Interviewer: The target is a DUF7282 domain-containing protein, or possibly one domain of it: MKKHLMTSAFLAATLASGSALAMDNMKVGVWGDNQSVADGTVTAKKVVAEENGWLVVHRTDESGKPGPVVAHAPLRKGKNSDVAAILTEDVKSGDMLMLMLHSEDGGMKTGIFEYTLGAKEDGPIKKDGKLVMKTITAK

The starting design is a 74-residue minibinder: MLITLRFRDLATGRIIRVVIDPDAPYNVVMRRGEPYEVITQRDRAGRIIAAWLFRIGADDDDPSNRRTLRRLPN

Backbone model:
């Protein structure tokens, strides 16, 4: 397996460019833990995005379907640590939330969040056919 | 039209005043000699409830390069 990857990519990785140890953290993903949201904030511990985009917080339940959006925060391409999103409505202890990676599909304004449930603008990103997300429960 | 909004910086707890044009497609503010892109969050009524500052030219995730700001009540 890995020997062929090393023959192709490695030289570019010369890496002396200061990216070596951080490369493993560049996998697209959303990381977050169950947490209190009593301060009106929900935080993703880390989000790695391939392009500028959005962290979008959806309500959900045991069905696993994304529900209405209750928070969002902008993401820059690459690693984003401690991404705090401010809730637009009250979320109670026990409520389930999806921390989800969405695209930045350009509207007329860069940095304007335009997603509503089911819309194409700033829609969810999938990797290997799966939403890039993490489900948490509010404490 | 430019407006001044008051925010609490969530990392430091300090109050920050940011001057923006809420109708402009893009806002840049200078803070201590450094340029920051401003991105806002609006509620369903269109009111600005939060903002983020991203230091222009920074390419790492140092918390000082990304600030999350909660709008203070008027």
């Amino acid at each position: 397996m890995k020997k062929h990857l090393m023959t192709s990519a490695f030289l570019a990785a010369t890496l002396a460019s200061g990216s070596a140890l951080a490369m493993d953290n560049m996998k697209v993903g959303v990381w977050g833990d169950n947490q209190s949201v009593a301060d009106g904030t929900v935080t993703a511990k880390k989000v790695v995005a391939e392009e500028n985009g959005w962290l979008v917080v959806h309500r959900t339940d045991e069905s696993g379907k994304p529900g209405p959006v209750v928070a969002h925060a902008p993401l820059r391409k690459g690693k984003n640590s401690d991404v705090a999103a401010i809730l637009t409505e009250d979320v109670k202890s026990g409520d389930m939330l999806m921390l989800m990676l969405h695209s930045e599909d350009g509207g007329m304004k860069t940095g304007i969040f335009e997603y509503t449930l089911g819309a194409k603008e700033d829609g969810p990103i999938k990797k290997d056919g799966k939403l890039v997300m993490k489900t948490i429960t509010a404490k | 039209m430019l407006i001044t909004l008051r925010f609490r910086d969530l990392a430091t707890g300090r109050i920050i005043r940011v001057v923006i044009d809420p109708d402009a497609p893009y806002n840049v503010v200078m803070r201590r000699g450094e340029p920051y892109e401003v991105i806002t969050q609006r509620d369903r009524a269109g009111r600005i409830i939060a903002a983020w500052l991203f230091r222009i030219g920074a390419d790492d995730d140092d918390p000082s390069n990304r600030r999350t700001l909660r709008r203070l009540p008027n």

Where do they meet?

Designer: Binder strands lie against the target's stretch from His72 to Ile86, and also reach its loops at Asp39 and Gly111. All structures and binding changes here are computed, not measured.

Interviewer: The first candidate is Ala58Thr/Leu69Phe. Binder Ala58 has no lasting contact, and Leu69 grazes target Ile86. Is the pair tolerated?

Designer: No, predicted affinity falls sharply, and no reliable binding arrangement emerges. Such sparse contacts don't explain the loss.

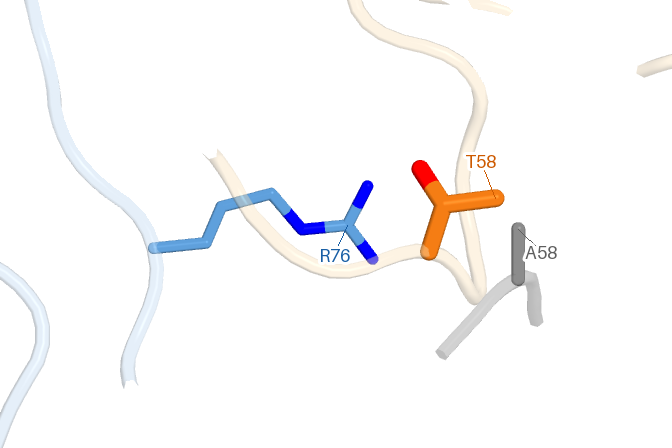
Ala58Thr near target Arg76, with old side chains gray, new ones orange and target residues blue. Dashes in these pictures mark polar contacts in a single prediction; the discussion ignores those that don't recur across predictions.

Interviewer: Binder Arg66 hydrogen-bonds to the target's Pro74 backbone and Asn80, and rests against Val83. Is binding impaired by Arg66Lys?

Designer: Yes, predicted binding is impaired, and the placement becomes uncertain. Lysine keeps the charge, but its single amino group probably cannot bridge the same partners.

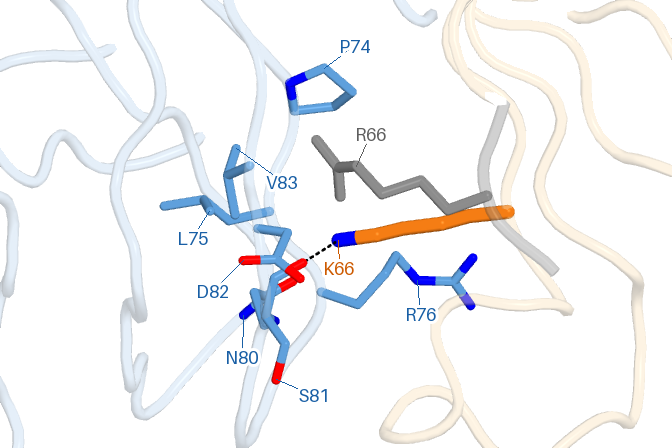
Arg66Lys with target Pro74, Asn80 and Val83.

Interviewer: Binder Arg70 hydrogen-bonds to the target's Asp39 backbone and lies against Ile86. Does Arg70His strengthen binding?

Designer: No, predicted binding gets much weaker, with no dependable fit. Histidine is probably too short to serve both contacts.

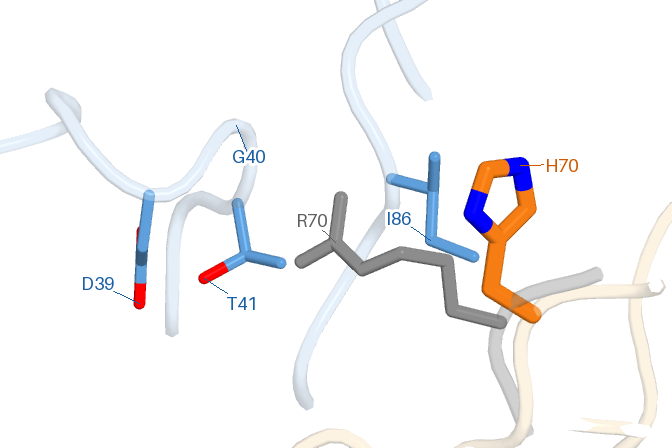
Arg70His with target Asp39 and Ile86.

Interviewer: Binder Gln41 touches target His72, Phe54 covers Pro74 and Arg76, Arg55 brushes Arg76, and Arg44 has no stable partner. Say what Gln41Glu/Arg44Gln/Phe54Glu/Arg55Lys does to the interaction.

Designer: It greatly loosens the modelled interaction, leaving no clear arrangement. Putting a charge against the target's proline ring may be costly, but no replacement is isolated.

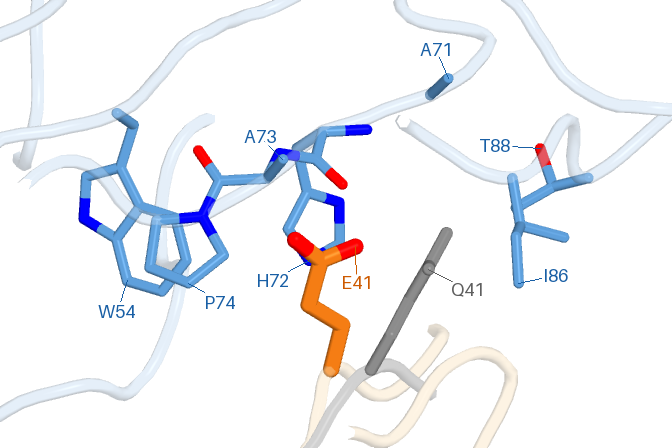
Gln41Glu with target His72 and Ile86.

Interviewer: Binder Pro25 only skims target Thr110, as Arg55 does Arg76. Does Pro25Phe/Arg55His make the binder stickier?

Designer: No, it is predicted to be less sticky. Yet Phe25 meets target Thr110 and Ile112, His55's backbone hydrogen-bonds to Arg76, and binder Thr68 bonds to the target's Ala84 backbone. These gains leave the decline unexplained.

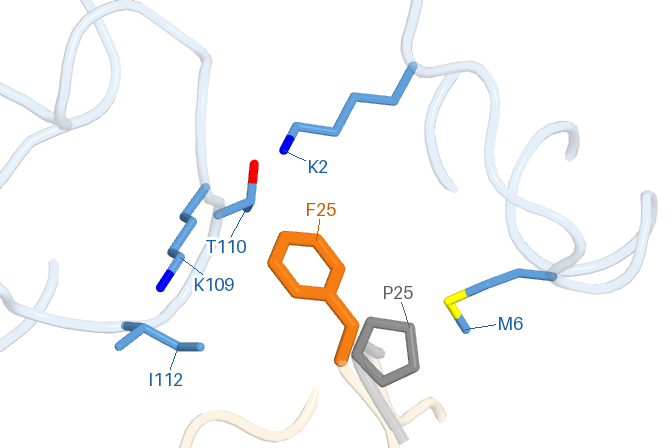
Pro25Phe with target Thr110 and Ile112.

Interviewer: Binder Phe54 sits on target Pro74 and Arg76. Is Phe54Trp tolerated without loss of affinity?

Designer: No, computed affinity drops. The larger ring adds target Leu75, but the binder shifts, and its Arg66 loses the Pro74 backbone bond and the Val83 contact. The extra bulk seems to displace useful interactions.

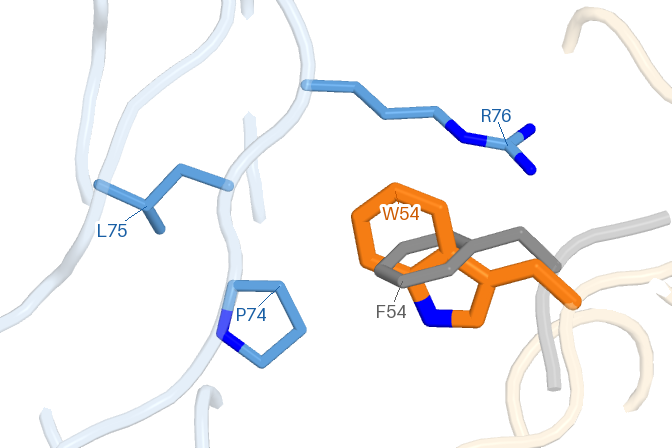
Phe54Trp with target Pro74, Leu75 and Arg76.

Interviewer: Back to binder Arg70, which spans target Asp39 and Ile86. Is binding impaired by Arg70Asn?

Designer: Yes, severely in the prediction, with no credible placement. Asparagine can donate hydrogen bonds but, like histidine, probably lacks the reach.

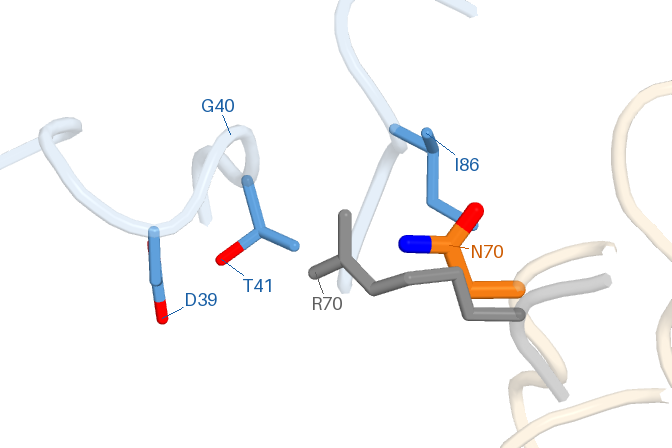
Arg70Asn with target Asp39 and Ile86.

Interviewer: Binder Ile49 grazes target Thr88, Asp61 forms a salt bridge with Lys79, and Arg66 and Arg70 bond to target backbone. Does Ile49Met/Asp61Asn/Arg66Gln/Arg70Lys strengthen binding?

Designer: No, expected binding is far weaker, and the complex is poorly defined. Removing the acid and both arginines plausibly strips several polar anchors at once.

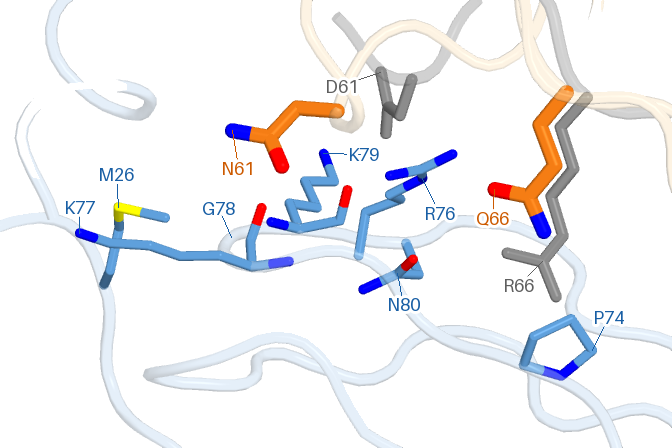
Arg66Gln and Asp61Asn with target Pro74, Lys79 and Asn80.

Interviewer: Binder Leu10 touches target Ile86, Ile49 skims Thr88, Phe54 covers Pro74 and Arg76, and Asp61 pairs with Lys79. What does Leu10Phe/Ile49Lys/Phe54Tyr/Asp61Glu do?

Designer: It loosens the predicted interaction greatly, and no trustworthy fit remains. Three contacting side chains grow, so crowding is possible, but I can't single one out.

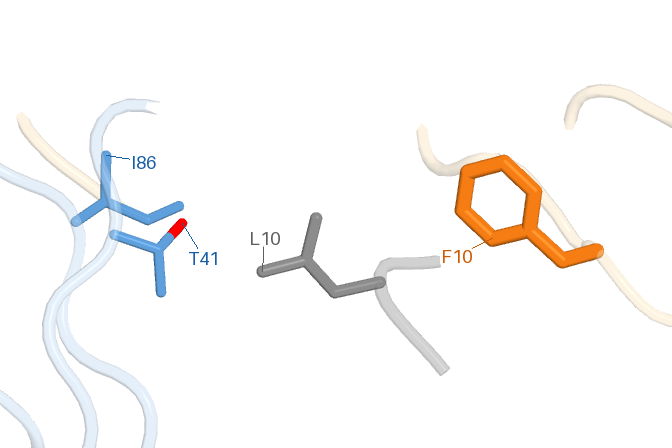
Leu10Phe with target Thr41 and Ile86.

Interviewer: Binder Ile39 lies on target Pro74 and Gly111, Pro25 brushes Thr110, and Asp60 and Asn74 have no regular partners. Does Pro25Gly/Ile39Trp/Asp60Gln/Asn74Gln make it stickier?

Designer: Yes, it is predicted to be stickier and becomes the running best. Trp39 keeps the old contacts and adds target Trp54 and Thr110. Gln60 meets target Arg76 and Asn80 and forms a backbone-to-backbone bond with Ser81. Nearby, binder Asp61 gains backbone bonds to target Lys79 and Ser81, and Pro63 touches Ser81. Gly25 and Gln74 make no lasting contact. Broader nonpolar cover and a better-seated loop may both help.

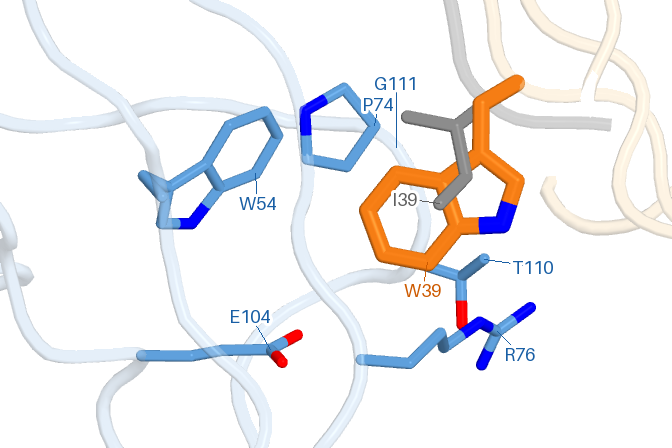
Ile39Trp with target Trp54, Pro74, Thr110 and Gly111.

Interviewer: In that design, binder Phe54 covers target Pro74 and Arg76, Pro63 touches Ser81 and Asp82, Arg66 holds Pro74 and Val83, and Leu69 grazes Ile86. Is Phe54Glu/Pro63Tyr/Arg66Val/Leu69Tyr tolerated?

Designer: No, much of the computed affinity is lost, along with any definite placement. Valine's side chain cannot hydrogen-bond, and glutamate suits a proline surface poorly; either could contribute.

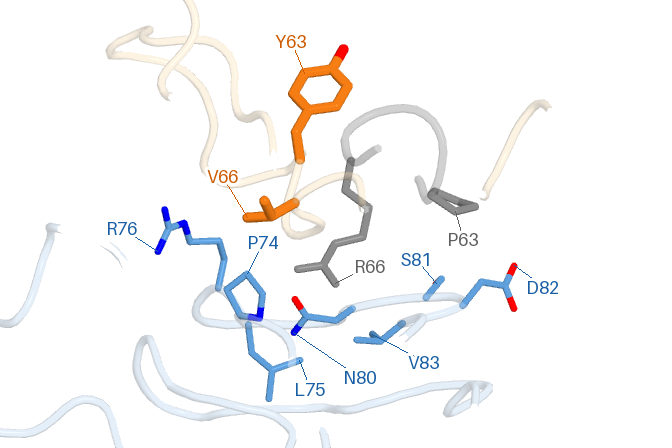
Arg66Val and Pro63Tyr with target Pro74, Ser81, Asp82 and Val83.

Interviewer: Binder Arg66 and Arg70 bond to the target backbone at Pro74 and Asp39, and touch Val83 and Ile86. Is binding impaired by Arg66Lys/Arg70Gly?

Designer: Yes, heavily in the model, which finds no convincing arrangement. Lysine already did worse alone, and glycine leaves no side chain for position 70's contacts.

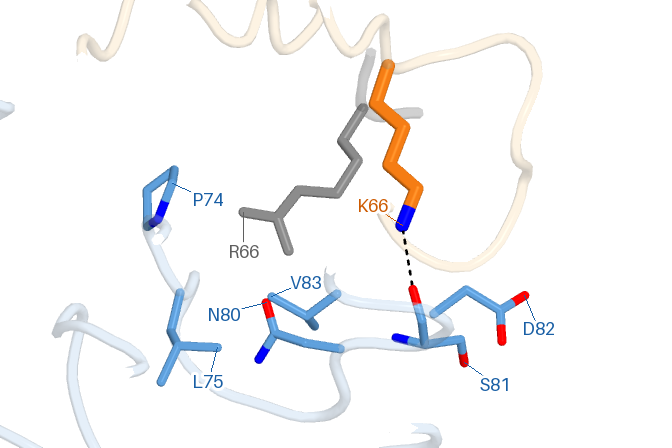
Arg66Lys with target Pro74 and Val83.

Interviewer: Binder Phe54 and Arg66 both contact target Pro74, along with Arg76 and Val83 respectively. Does Phe54Met/Arg66His strengthen binding?

Designer: No, predicted binding stays about the same, so the running best stands. Met54 keeps both contacts and adds a backbone bond to target Arg76, while His66 bonds to the target's Ser81 backbone instead. Binder Trp39 trades target Thr110 for Met108, and Thr68 bonds to Ala84's backbone. These alternatives seem to compensate, so arginine is replaceable here, at least alongside methionine.

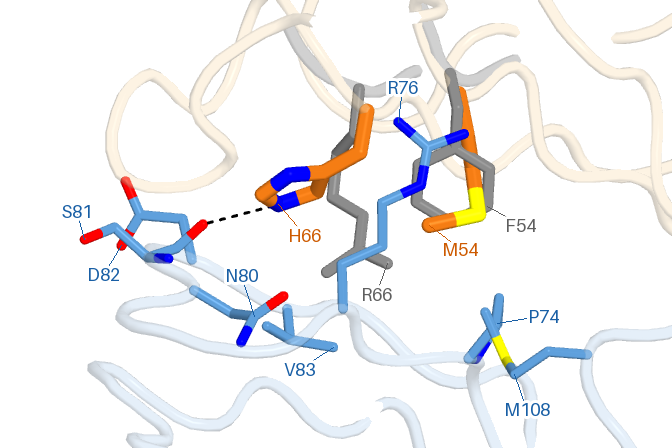
Arg66His and Phe54Met with target Pro74, Arg76 and Ser81.

Interviewer: Binder Thr68 rests on target Ala84 and Ile86, near Arg66 with its Pro74 and Val83 contacts. Say what Arg66Phe/Thr68Met does.

Designer: It loosens the modelled interaction drastically, leaving the placement unresolved. Unlike histidine, phenylalanine offers no side-chain hydrogen bond, and methionine may crowd the target strand.

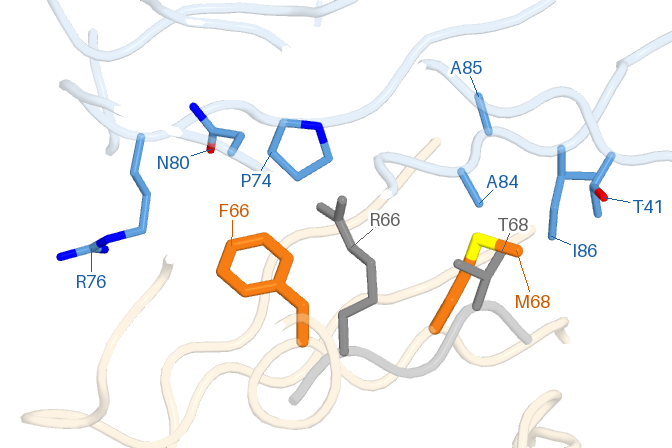
Thr68Met and Arg66Phe with target Pro74, Ala84 and Ile86.

Interviewer: Binder Trp52 lies across target His72, Ala73 and Pro74. Does Trp52His make the binder stickier?

Designer: Yes, stickier by prediction, and it is the new running best. His52 keeps only Ala73 and Pro74. Binder Gln41 now touches target Ile86 and bonds to its backbone, and Arg42 reaches Ile112. Binder Leu10 lets go of Ile86, and Gln60 of Arg76 and Asn80. The smaller ring probably lets the neighboring binder strand settle closer.

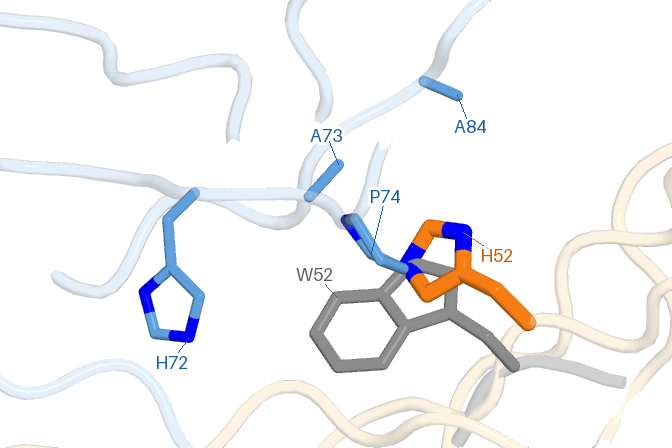
Trp52His with target His72, Ala73 and Pro74.

Interviewer: Binder Tyr26 just brushes target Thr110, and Asn65 has no consistent contact. Is Tyr26Ile/Asn65Tyr tolerated?

Designer: Yes, and predicted affinity even improves, making this the running best. Ile26 nestles against target Thr110 and Gly111, and Tyr65 against Arg76. Binder Thr68 regains target Ala84, while Arg66 loses an intermittent bond to Asn80. Compact branches may suit that loop, and aromatic rings often pair well with arginine, but the two effects can't be separated.

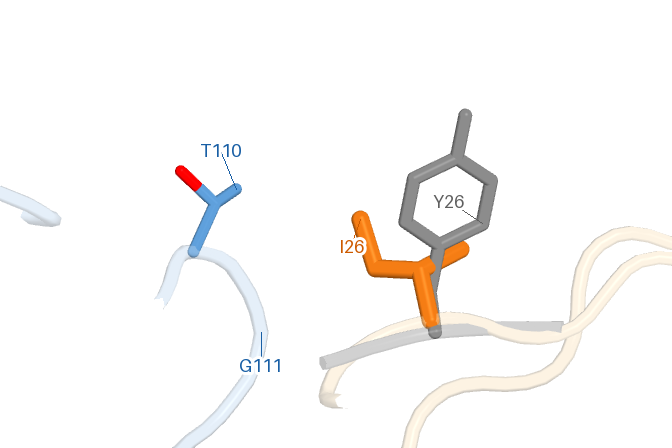
Tyr26Ile with target Thr110 and Gly111.

Interviewer: Binder Asp23 hydrogen-bonds through its backbone to target Lys109, and Gly46 has no firm contact. Is binding impaired by Asp23Glu/Gly46Arg?

Designer: No, predicted binding is preserved, and the running best stays. Glu23 keeps the bond, as one might expect of a backbone contact, and Arg46 merely grazes target Ile112.

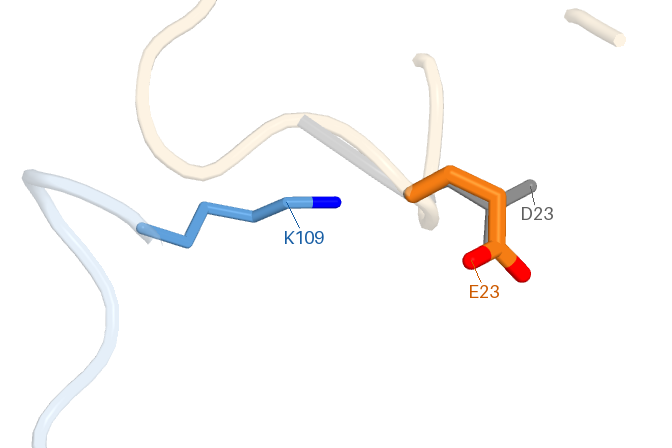
Asp23Glu with target Lys109.

Interviewer: Which design is best overall?

Designer: The one carrying Pro25Gly/Tyr26Ile/Ile39Trp/Trp52His/Asp60Gln/Asn65Tyr/Asn74Gln. It is predicted to bind far better than the start, through a confidently modelled interface. Its sequence is: MLITLRFRDLATGRIIRVVIDPDAGINVVMRRGEPYEVWTQRDRAGRIIAAHLFRIGADQDDPSYRRTLRRLPQ

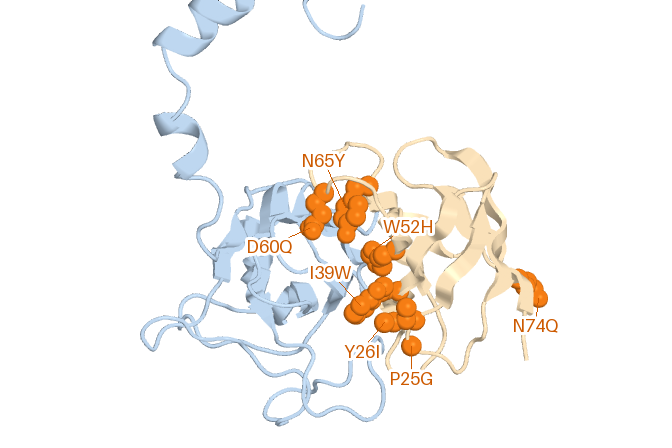
The whole final complex, with the target pale blue, the binder pale orange and side chains that differ from the start as orange spheres.

Interviewer: What does this target want from a binder?

Designer: The predictions favor surrounding target Pro74 with rings of suitable size: tryptophan at binder position 39, histidine at 52 and phenylalanine at 54. They also favor Ile26 against the target's Thr110 loop and Tyr65 against Arg76, though these two, like Trp39, arrived with other replacements.

Hydrogen bonds to the target's backbone appear to anchor the binder. Arg70 reaches target Asp39, Arg66 reaches Pro74, Gln41 reaches His72 and Ile86, and Gln60 reaches Lys77 and Lys79. Binder Glu37 and Asp61 add salt bridges to target Arg76 and Lys79, although neither is tested alone.

The predictions argue against shortening binder Arg70, against lysine at 66, and against tryptophan at 52 or 54. Methionine at 54 with histidine at 66 is a workable alternative, while every candidate with an acid at 54 or a nonpolar residue at 66 fares much worse. Added bulk appears useful only where it leaves the neighboring hydrogen bonds room to form.